# A nanobody against a PUL domain-containing protein

The target is a PUL domain-containing protein from fabids.

Target sequence: MQDYAVLLIEKKDQEDQSQVLSAALVIVEEEILEVDSEFHVLVAIGSLMLDGLVRKIALDLDVEDIAKAAKASKDAKIAEVGVDIELLTKQS

Starting nanobody, numbered sequentially rather than by an antibody scheme: QVQLVETGGGLVQPGGSLRLSCTASGFIGGYDFLTWYRQAPGKQRELVAVIYYKGTGGNYTDSVRGRFTISRDNTKNMVYLQMNSLKPEDTAVYYCNVAGRPSWGQGTQVTVSS

Here is the predicted structure of the unmutated complex.
Amino acid sequence: MQDYAVLLIEKKDQEDQSQVLSAALVIVEEEILEVDSEFHVLVAIGSLMLDGLVRKIALDLDVEDIAKAAKASKDAKIAEVGVDIELLTKQS
Amino acid sequence: QVQLVETGGGLVQPGGSLRLSCTASGFIGGYDFLTWYRQAPGKQRELVAVIYYKGTGGNYTDSVRGRFTISRDNTKNMVYLQMNSLKPEDTAVYYCNVAGRPSWGQGTQVTVSS
């Protein structure tokens, strides 16, 4: 799980980044993750969303719901990454 | 718990360069992700660049890609943002932080004006 999150961050090809984003969103939504794994996947999602086209795809895939759930986490690191993802949804 | 202090801001002309520094006063080896943010007057804070300490480089928002470079020197507990080809729209207070940390430094002002 942590190795996959590292690979997500290192993807540079825009097509690969979009596919990696979609996979990361599915993982966060559908899998029961340990806190450190969830944190790393969320940071990877945020890093990918720095790209405006990837961010638009994330918005089309309802990343706002993921940010809301992360912000509600009892884990402070996850909650703050949720704030970052929410900020990204509002960046042009 | 790490404390981060931003320095290196200033007034520059368009096309100029600045190097921002983020100095850590605690152990940063346990923080995997360091991010530069910026906030212009009347605007929301935005993420600018992210560096993962095990990765091969940084990620950047579209508006700065190719002009800014994030880097990290763990032996000095430093993170840098090299800013080249500065534009008036880069004018903001710049902050560094570790991913997942809720507290913020005072930032460093960058002003790009003719």

All structures and changes in binding described here come from computation, and none has been checked by experiment.

## CDR1 and the target's helical face

The first design, Phe33Leu in the binder's CDR1 loop, is predicted to impair binding. Phe33 lies against target Ile9, His40 and Val43, whereas the smaller leucine keeps only Val43. Binder Asp32 gains a salt bridge to target Lys77, but this apparently does not repay the loss of the ring's broad contact. The starting sequence remains the incumbent, the best design so far.

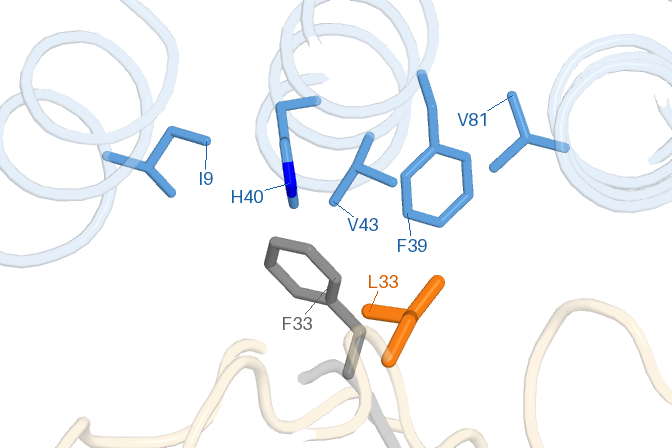
Phe33Leu beside target Ile9, His40 and Val43, with the old side chain in gray, the new one in orange and target residues in blue. Only one of the repeated predictions is pictured each time, with dashes for its possible hydrogen bonds; the text follows the consensus of the predictions, so the two can differ.

## CDR3 and CDR2, near target Glu80 and Ser47

Arg101Asn, in CDR3, is predicted to improve binding. Both side chains only graze target Glu80, so the arginine has no steady salt bridge to give up. Over in CDR2, binder Asn59 gains a hydrogen bond to the backbone of target Ser47, but the contacts at the swapped position do not explain the gain. The Asn101 design becomes the incumbent.

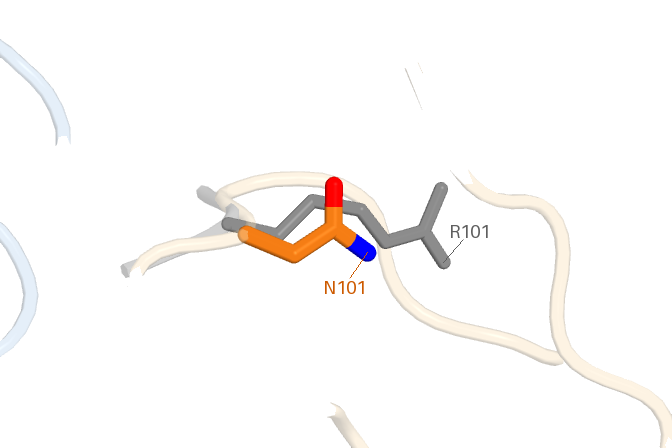
Arg101Asn, with no target residue near enough to be drawn.

The CDR2 pair Val50Ile/Tyr53Gln is predicted to leave binding about the same. Isoleucine meets target Ser47 and Leu50 just as valine does, its extra carbon finding no new partner, and neither residue at binder position 53 holds a lasting contact. The swaps are not kept.

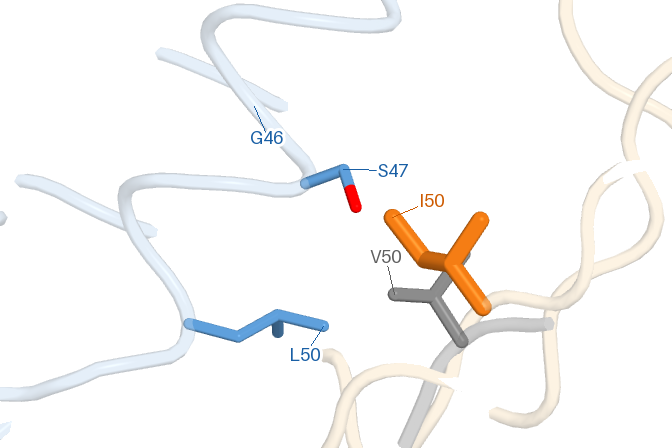
Val50Ile next to target Gly46, Ser47 and Leu50.

Asn59Thr/Gly100Pro is predicted to impair binding severely. Binder Asn59 hydrogen-bonds to both the side chain and the backbone of target Ser47, and the shorter threonine trades these bonds for contact with target Leu50. In CDR3, proline presses against target Ala76 and Lys77, which glycine only brushes, while binder Ala99 loses target Val43. The lost hydrogen bonds or the stiffened loop could each be responsible, and this design cannot separate them.

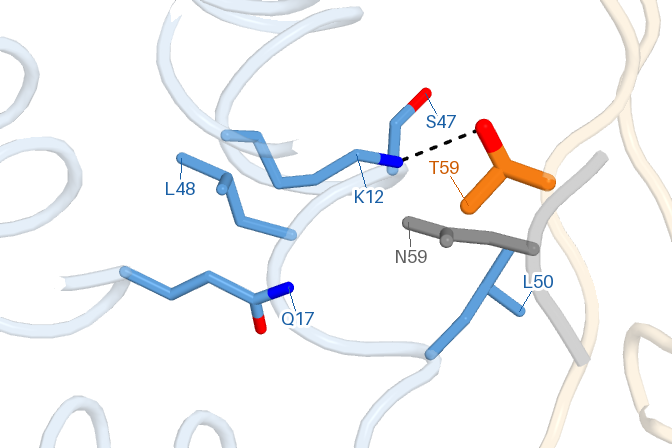
Asn59Thr among target Lys12, Ser47, Leu48 and Leu50.

In CDR3, Pro102Ser is predicted to improve binding. Serine rests against target Glu80 as proline does, and the other changes are losses: binder Tyr52 leaves target Ile9, and binder Asn59 drops its bond to the side chain of target Ser47. The contacts thus offer no explanation, although removing the proline ring may let the loop settle more comfortably. Ser102 joins Asn101 in the incumbent.

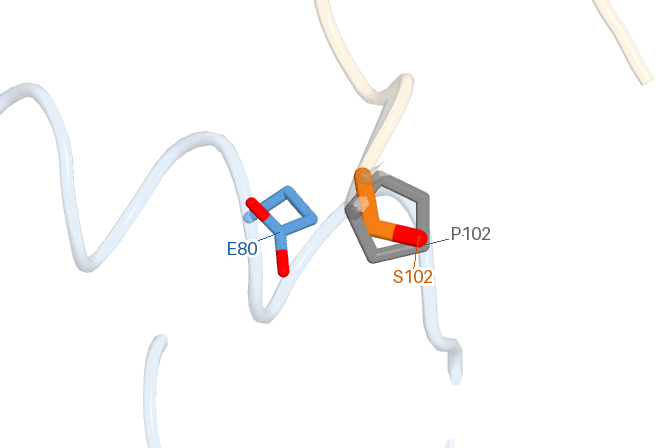
Pro102Ser alongside target Glu80.

## The loops around target Phe39 and Val43

The CDR1 pair Gly30Asp/Phe33Leu is predicted to improve binding. Binder position 30 has no stable contact before or after. Leu33 keeps target Val43 and exchanges target Ile9 for Ser47, while binder Tyr52 regains Ile9 and binder Tyr31 comes to lie on target Gln2 and Asp3.

Phe33Leu alone is unfavorable in the starting sequence, so its effect may depend on its surroundings. Asp30 is never tried alone, however, and CDR3 has also changed since the first design, so the credit belongs to the pair. Both swaps pass into the incumbent.

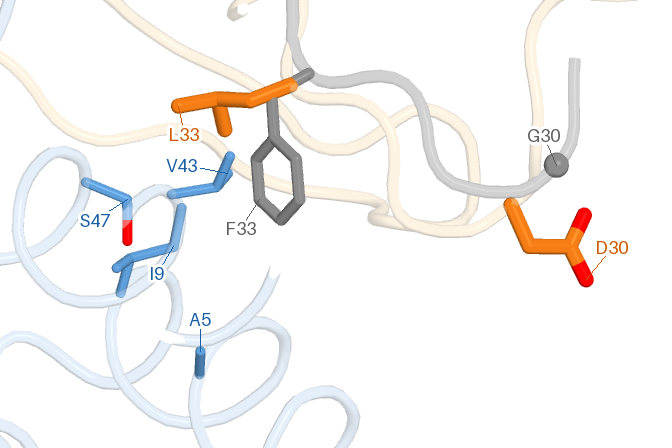
Gly30Asp/Phe33Leu with target Ala5, Ile9, Val43 and Ser47.

Gly100Leu is predicted to impair binding greatly. This CDR3 glycine sits within light touch of target Phe39, Ala76, Lys77, Glu80 and Val81, and with leucine in its place the nanobody cannot be positioned reliably on the target. A glycine surrounded by faint contacts can look like a cavity to fill, but here it more likely marks a close approach that leaves little room.

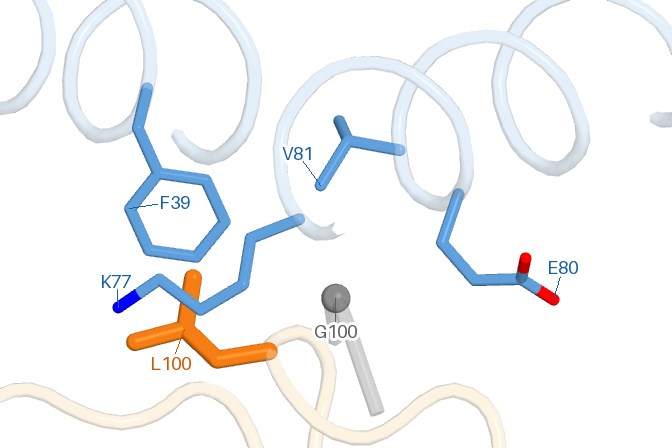
Gly100Leu laid onto the incumbent's pose, near target Phe39, Lys77, Glu80 and Val81.

The CDR2 swap Tyr52Met is predicted to impair binding. The tyrosine spans a nonpolar patch made of target Ala5, Val6, Ile9 and Val43, of which methionine reaches only Val6 and Ile9. Methionine suits the patch chemically, but a narrow, flexible chain seems to cover it less well than a flat ring. A new contact between binder Gln44 and target Lys90 does not make up the difference.

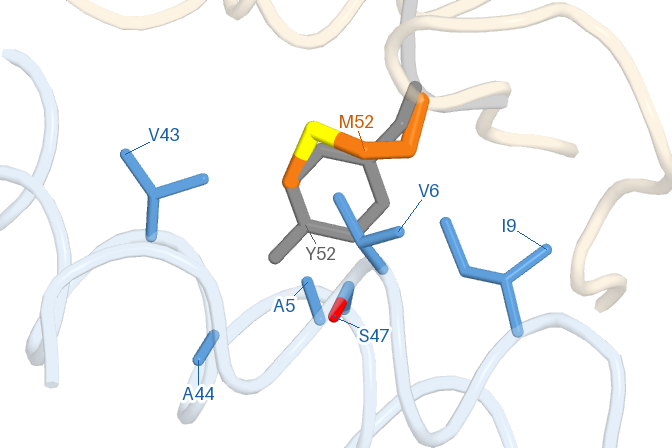
Tyr52Met facing target Ala5, Val6, Ile9 and Val43.

Ala99Lys, in CDR3, is predicted to impair binding sharply. The lysine retains alanine's contact with target Val43 and adds a salt bridge to target Asp84. That aspartate is already engaged by the binder's framework, however, and both Tyr37 and Leu47 lose their packing against it. The new ion pair probably costs more, in displaced neighbors and in water stripped from the charges, than it returns.

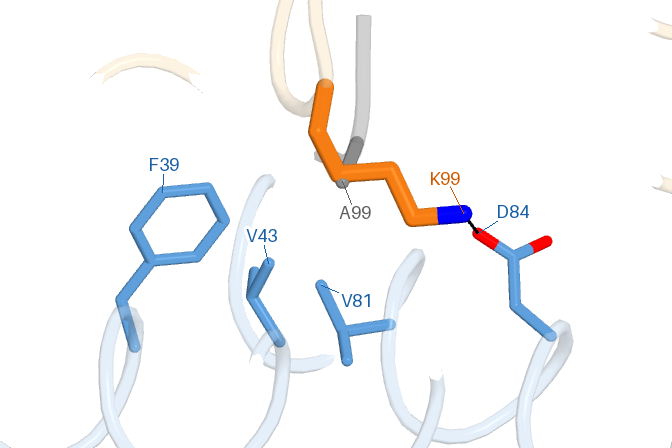
Ala99Lys among target Phe39, Val43, Val81 and Asp84.

## CDR3 along the helix bearing target Glu80

Ser102Gly is predicted to impair binding by a wide margin. Serine makes only glancing contact with target Glu80 in the incumbent, and after the swap the backbones of binder Gly102 and Asn101 both hydrogen-bond to it. Meanwhile binder Tyr31, Thr61 and Ala99 lose their packing against target Asp3, Leu50 and Val43, respectively. The more flexible loop may be drawn toward the glutamate at the expense of the wider fit.

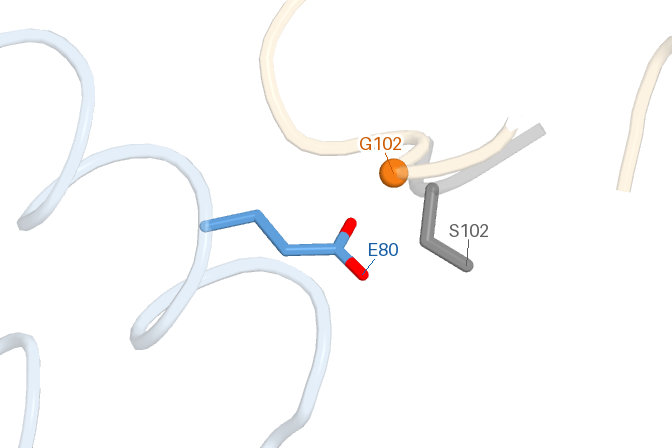
Ser102Gly beside target Glu80.

Gly100Ser is predicted to impair binding severely. In place of glycine's light contacts around target Phe39 and Val81, there is no dependable bound arrangement to inspect. Since small, polar serine fares as poorly as large, nonpolar leucine, the position probably needs either the absence of a side chain or a backbone conformation that only glycine adopts easily.

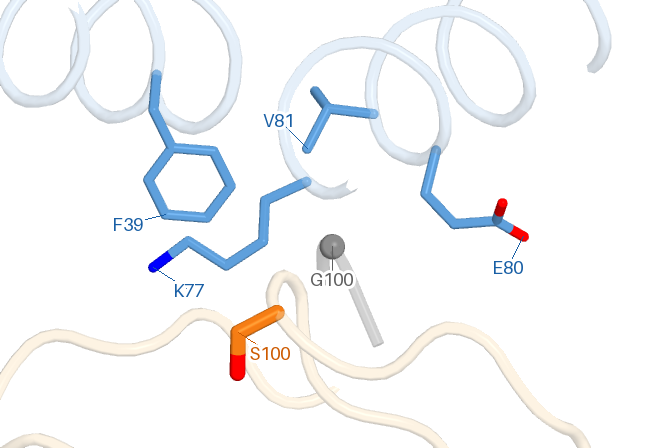
Gly100Ser superimposed on the incumbent's pose, with target Phe39, Lys77, Glu80 and Val81.

The swap Ser102Asp is predicted to impair binding greatly. The modelled complex is too uncertain for new contacts to be read. Because serine lies at the edge of target Glu80, repulsion between two carboxylates is a plausible cause.

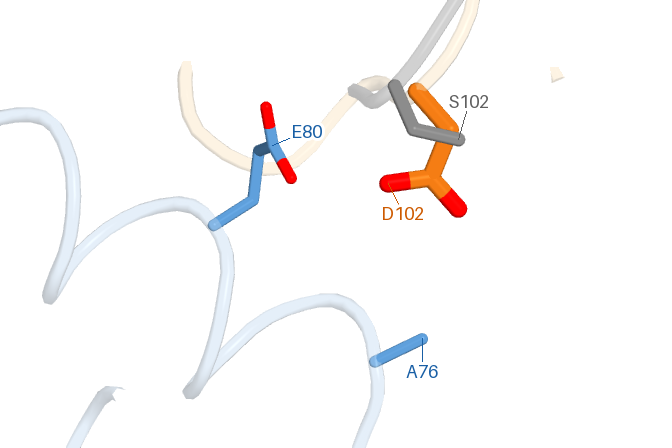
Ser102Asp laid onto the incumbent's pose, near target Ala76 and Glu80.

## Beside target Glu10 and Glu80

In CDR2, Thr56His is predicted to impair binding. Threonine hydrogen-bonds to target Glu10 through both its backbone and its hydroxyl, a compact arrangement well suited to holding a carboxylate. Histidine hardly reaches the glutamate. Its ring can donate a hydrogen bond too, but presumably not from the place that the hydroxyl occupies.

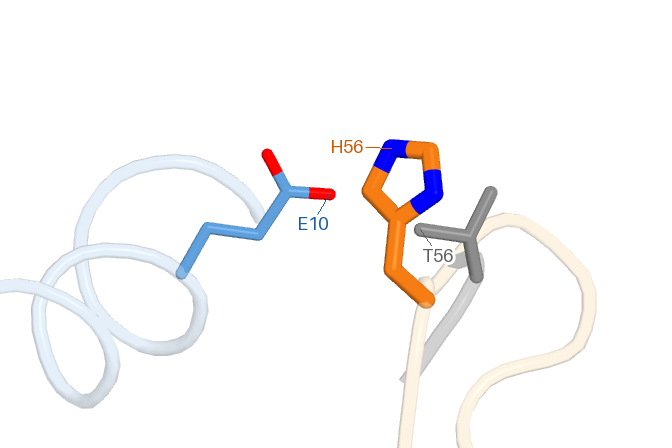
Thr56His next to target Glu10.

Ser102His, in CDR3, is predicted to impair binding. Histidine makes fuller contact with target Glu80 than serine does, so more contact is not in itself an advantage. The penalty is milder than with glycine or aspartate. Taken with proline, these results suggest a preference for a small, neutral residue whose backbone is neither locked nor very loose.

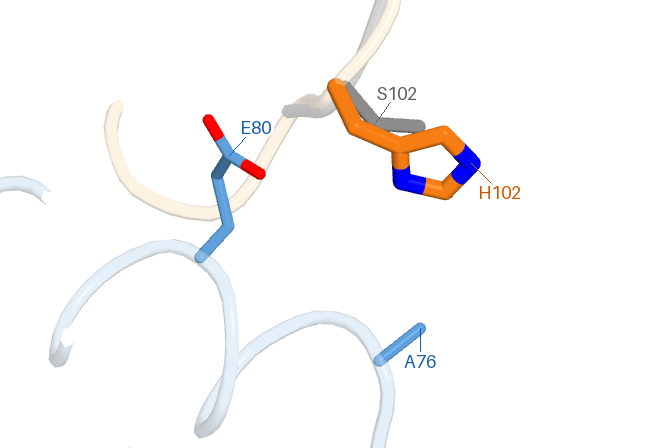
Ser102His with target Ala76 and Glu80.

## Target Val43 and its surroundings

Tyr52Arg is predicted to impair binding heavily. Of the nonpolar patch under the tyrosine, arginine retains only target Val6, and binder Tyr31 also loses its hold on target Gln2 and Asp3. The order of tyrosine, then methionine, then arginine fits a site that rewards broad nonpolar coverage and offers little to a charge.

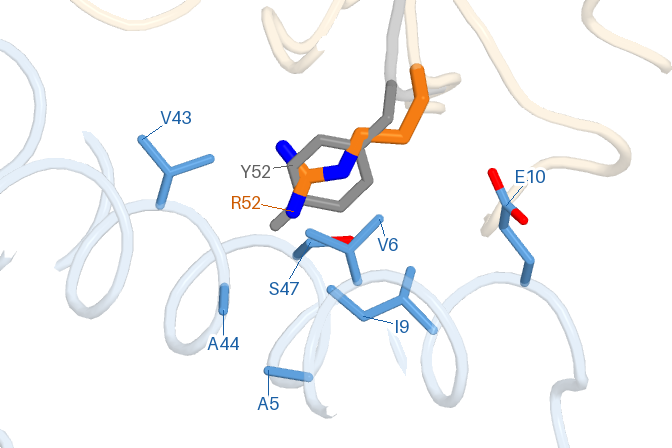
Tyr52Arg facing target Ala5, Val6, Ile9, Glu10 and Val43.

The CDR1 swap Leu33Lys is predicted to impair binding severely. Leucine sits on target Val43 and Ser47. Lysine keeps Val43 but turns to target Val81 and forms a salt bridge with target Asp84, while the nanobody shifts and its Tyr31 parts from target Gln2 and Asp3. As with Ala99Lys, a bridge to this aspartate comes with the loss of established contacts.

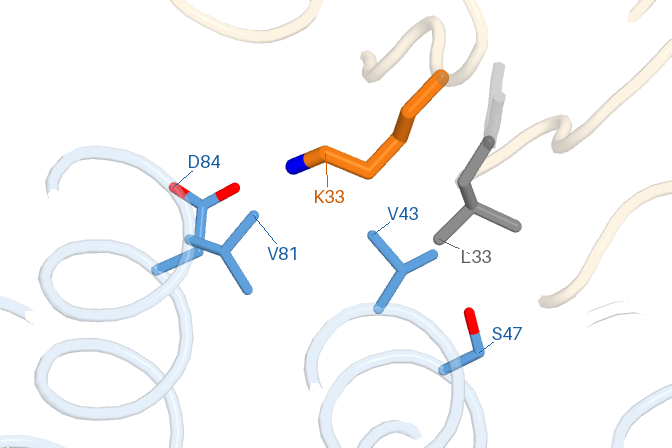
Leu33Lys among target Val43, Ser47, Val81 and Asp84.

Asn101Lys is predicted to impair binding greatly. Asparagine skims target Glu80, whereas lysine, despite its complementary charge, finds no lasting partner. Contacts rearrange elsewhere: binder Tyr52 and Asn97 gain hydrogen bonds to target His40 and Glu80, respectively, and binder Ala99 moves from target Val43 to Phe39. With both arginine and lysine faring worse than asparagine, a long cationic side chain seems unsuited to this part of CDR3.

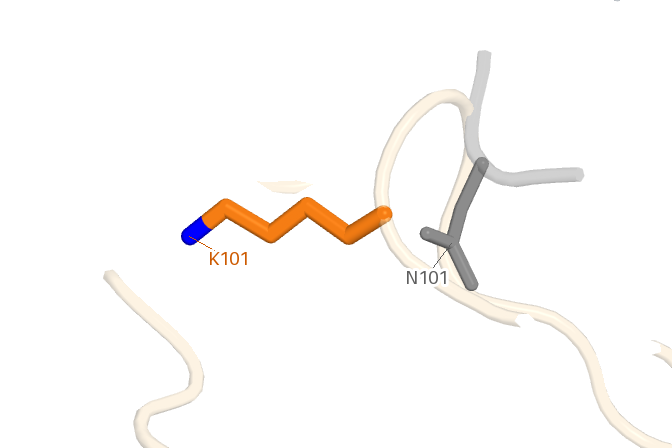
Asn101Lys, with no target residue within drawing distance.

## The target's N-terminal helix

Tyr31Gln, in CDR1, is predicted to leave binding essentially unchanged. Tyrosine lies across target Gln2, Asp3 and Val6 and hydrogen-bonds to Asp3. Glutamine instead touches and hydrogen-bonds to target Gln2 and His40. One set of contacts appears to substitute for the other, and the incumbent keeps Tyr31.

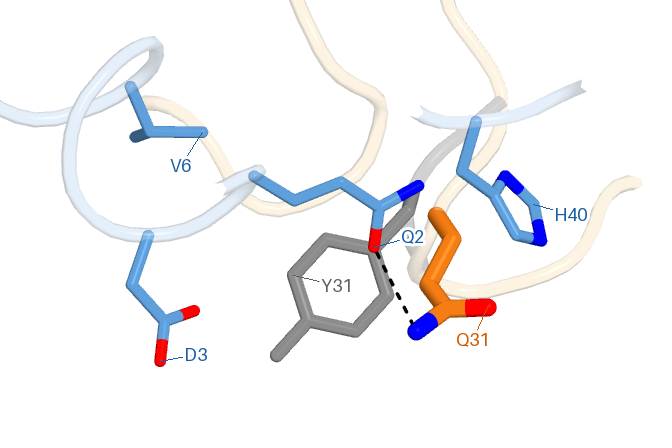
Tyr31Gln with target Gln2, Asp3, Val6 and His40.

Gly58Ala, in CDR2, is predicted to impair binding. Both residues make only marginal contact with target Ile9, so the contacts do not account for the result. The added methyl group might disturb the turn that presents binder Thr56 and Gly57 to target Glu10.

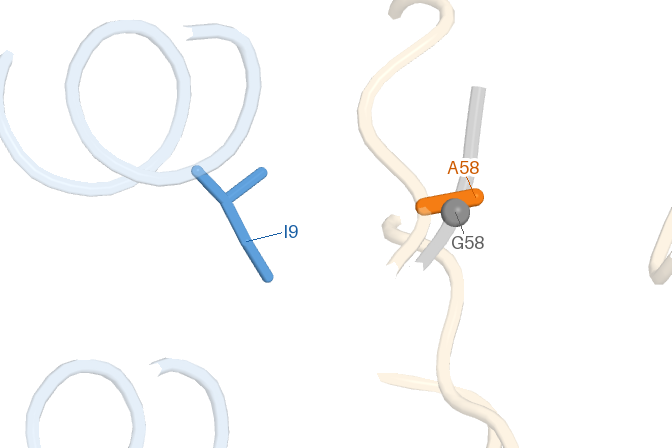
Gly58Ala beside target Ile9.

## The interface as a whole

The best design is Gly30Asp/Phe33Leu/Arg101Asn/Pro102Ser. Together these swaps are predicted to improve binding greatly over the starting nanobody, and the interface is modelled with confidence.

Final sequence: QVQLVETGGGLVQPGGSLRLSCTASGFIGDYDLLTWYRQAPGKQRELVAVIYYKGTGGNYTDSVRGRFTISRDNTKNMVYLQMNSLKPEDTAVYYCNVAGNSSWGQGTQVTVSS

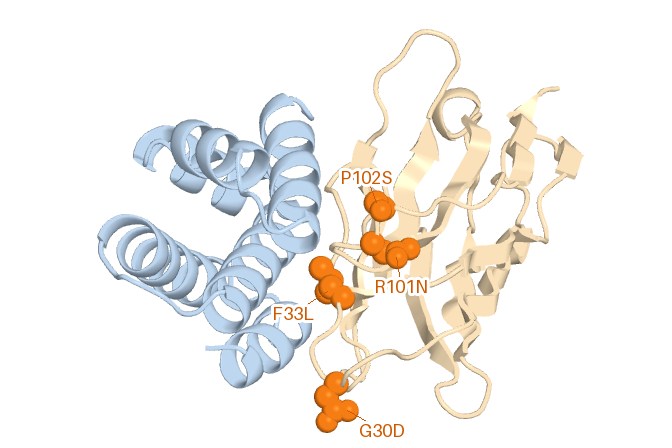
The final complex, with the target in pale blue, the binder in pale orange and the side chains that differ from the start as orange spheres.

The predictions favor a binder that covers the target's nonpolar helical surface with uncharged side chains. An aromatic ring at binder position 52 spans target Ala5, Val6, Ile9 and Val43, a small Ala99 meets the same Val43, and valine or isoleucine at binder position 50 lies on target Ser47 and Leu50. Binder Leu33 is favored in the company of Asp30 and the altered CDR3, but not as a lone swap in the starting sequence.

Around this center, the favored design places hydrogen-bonding groups: binder Thr56 at target Glu10, binder Asn59 at target Ser47, and tyrosine at binder position 31, where glutamine serves about equally. The binder's framework adds Tyr37 and Leu47 against the helix bearing target Asp84, while binder Lys54 and Arg65 form salt bridges with target Asp3 and Asp51. No swap tests those framework contacts or salt bridges, so their importance rests on the modelled structure alone.

In CDR3 the predictions favor Gly100 followed by the compact, neutral Asn101 and Ser102, even though these touch the target only lightly, and in CDR2 they favor keeping Gly58. They disfavor a side chain at binder position 100, a positive charge at 33, 52, 99 or 101, and glycine, aspartate or histidine at 102. They also weigh against gaining a bond to target Glu80 or Asp84 at the price of packing elsewhere.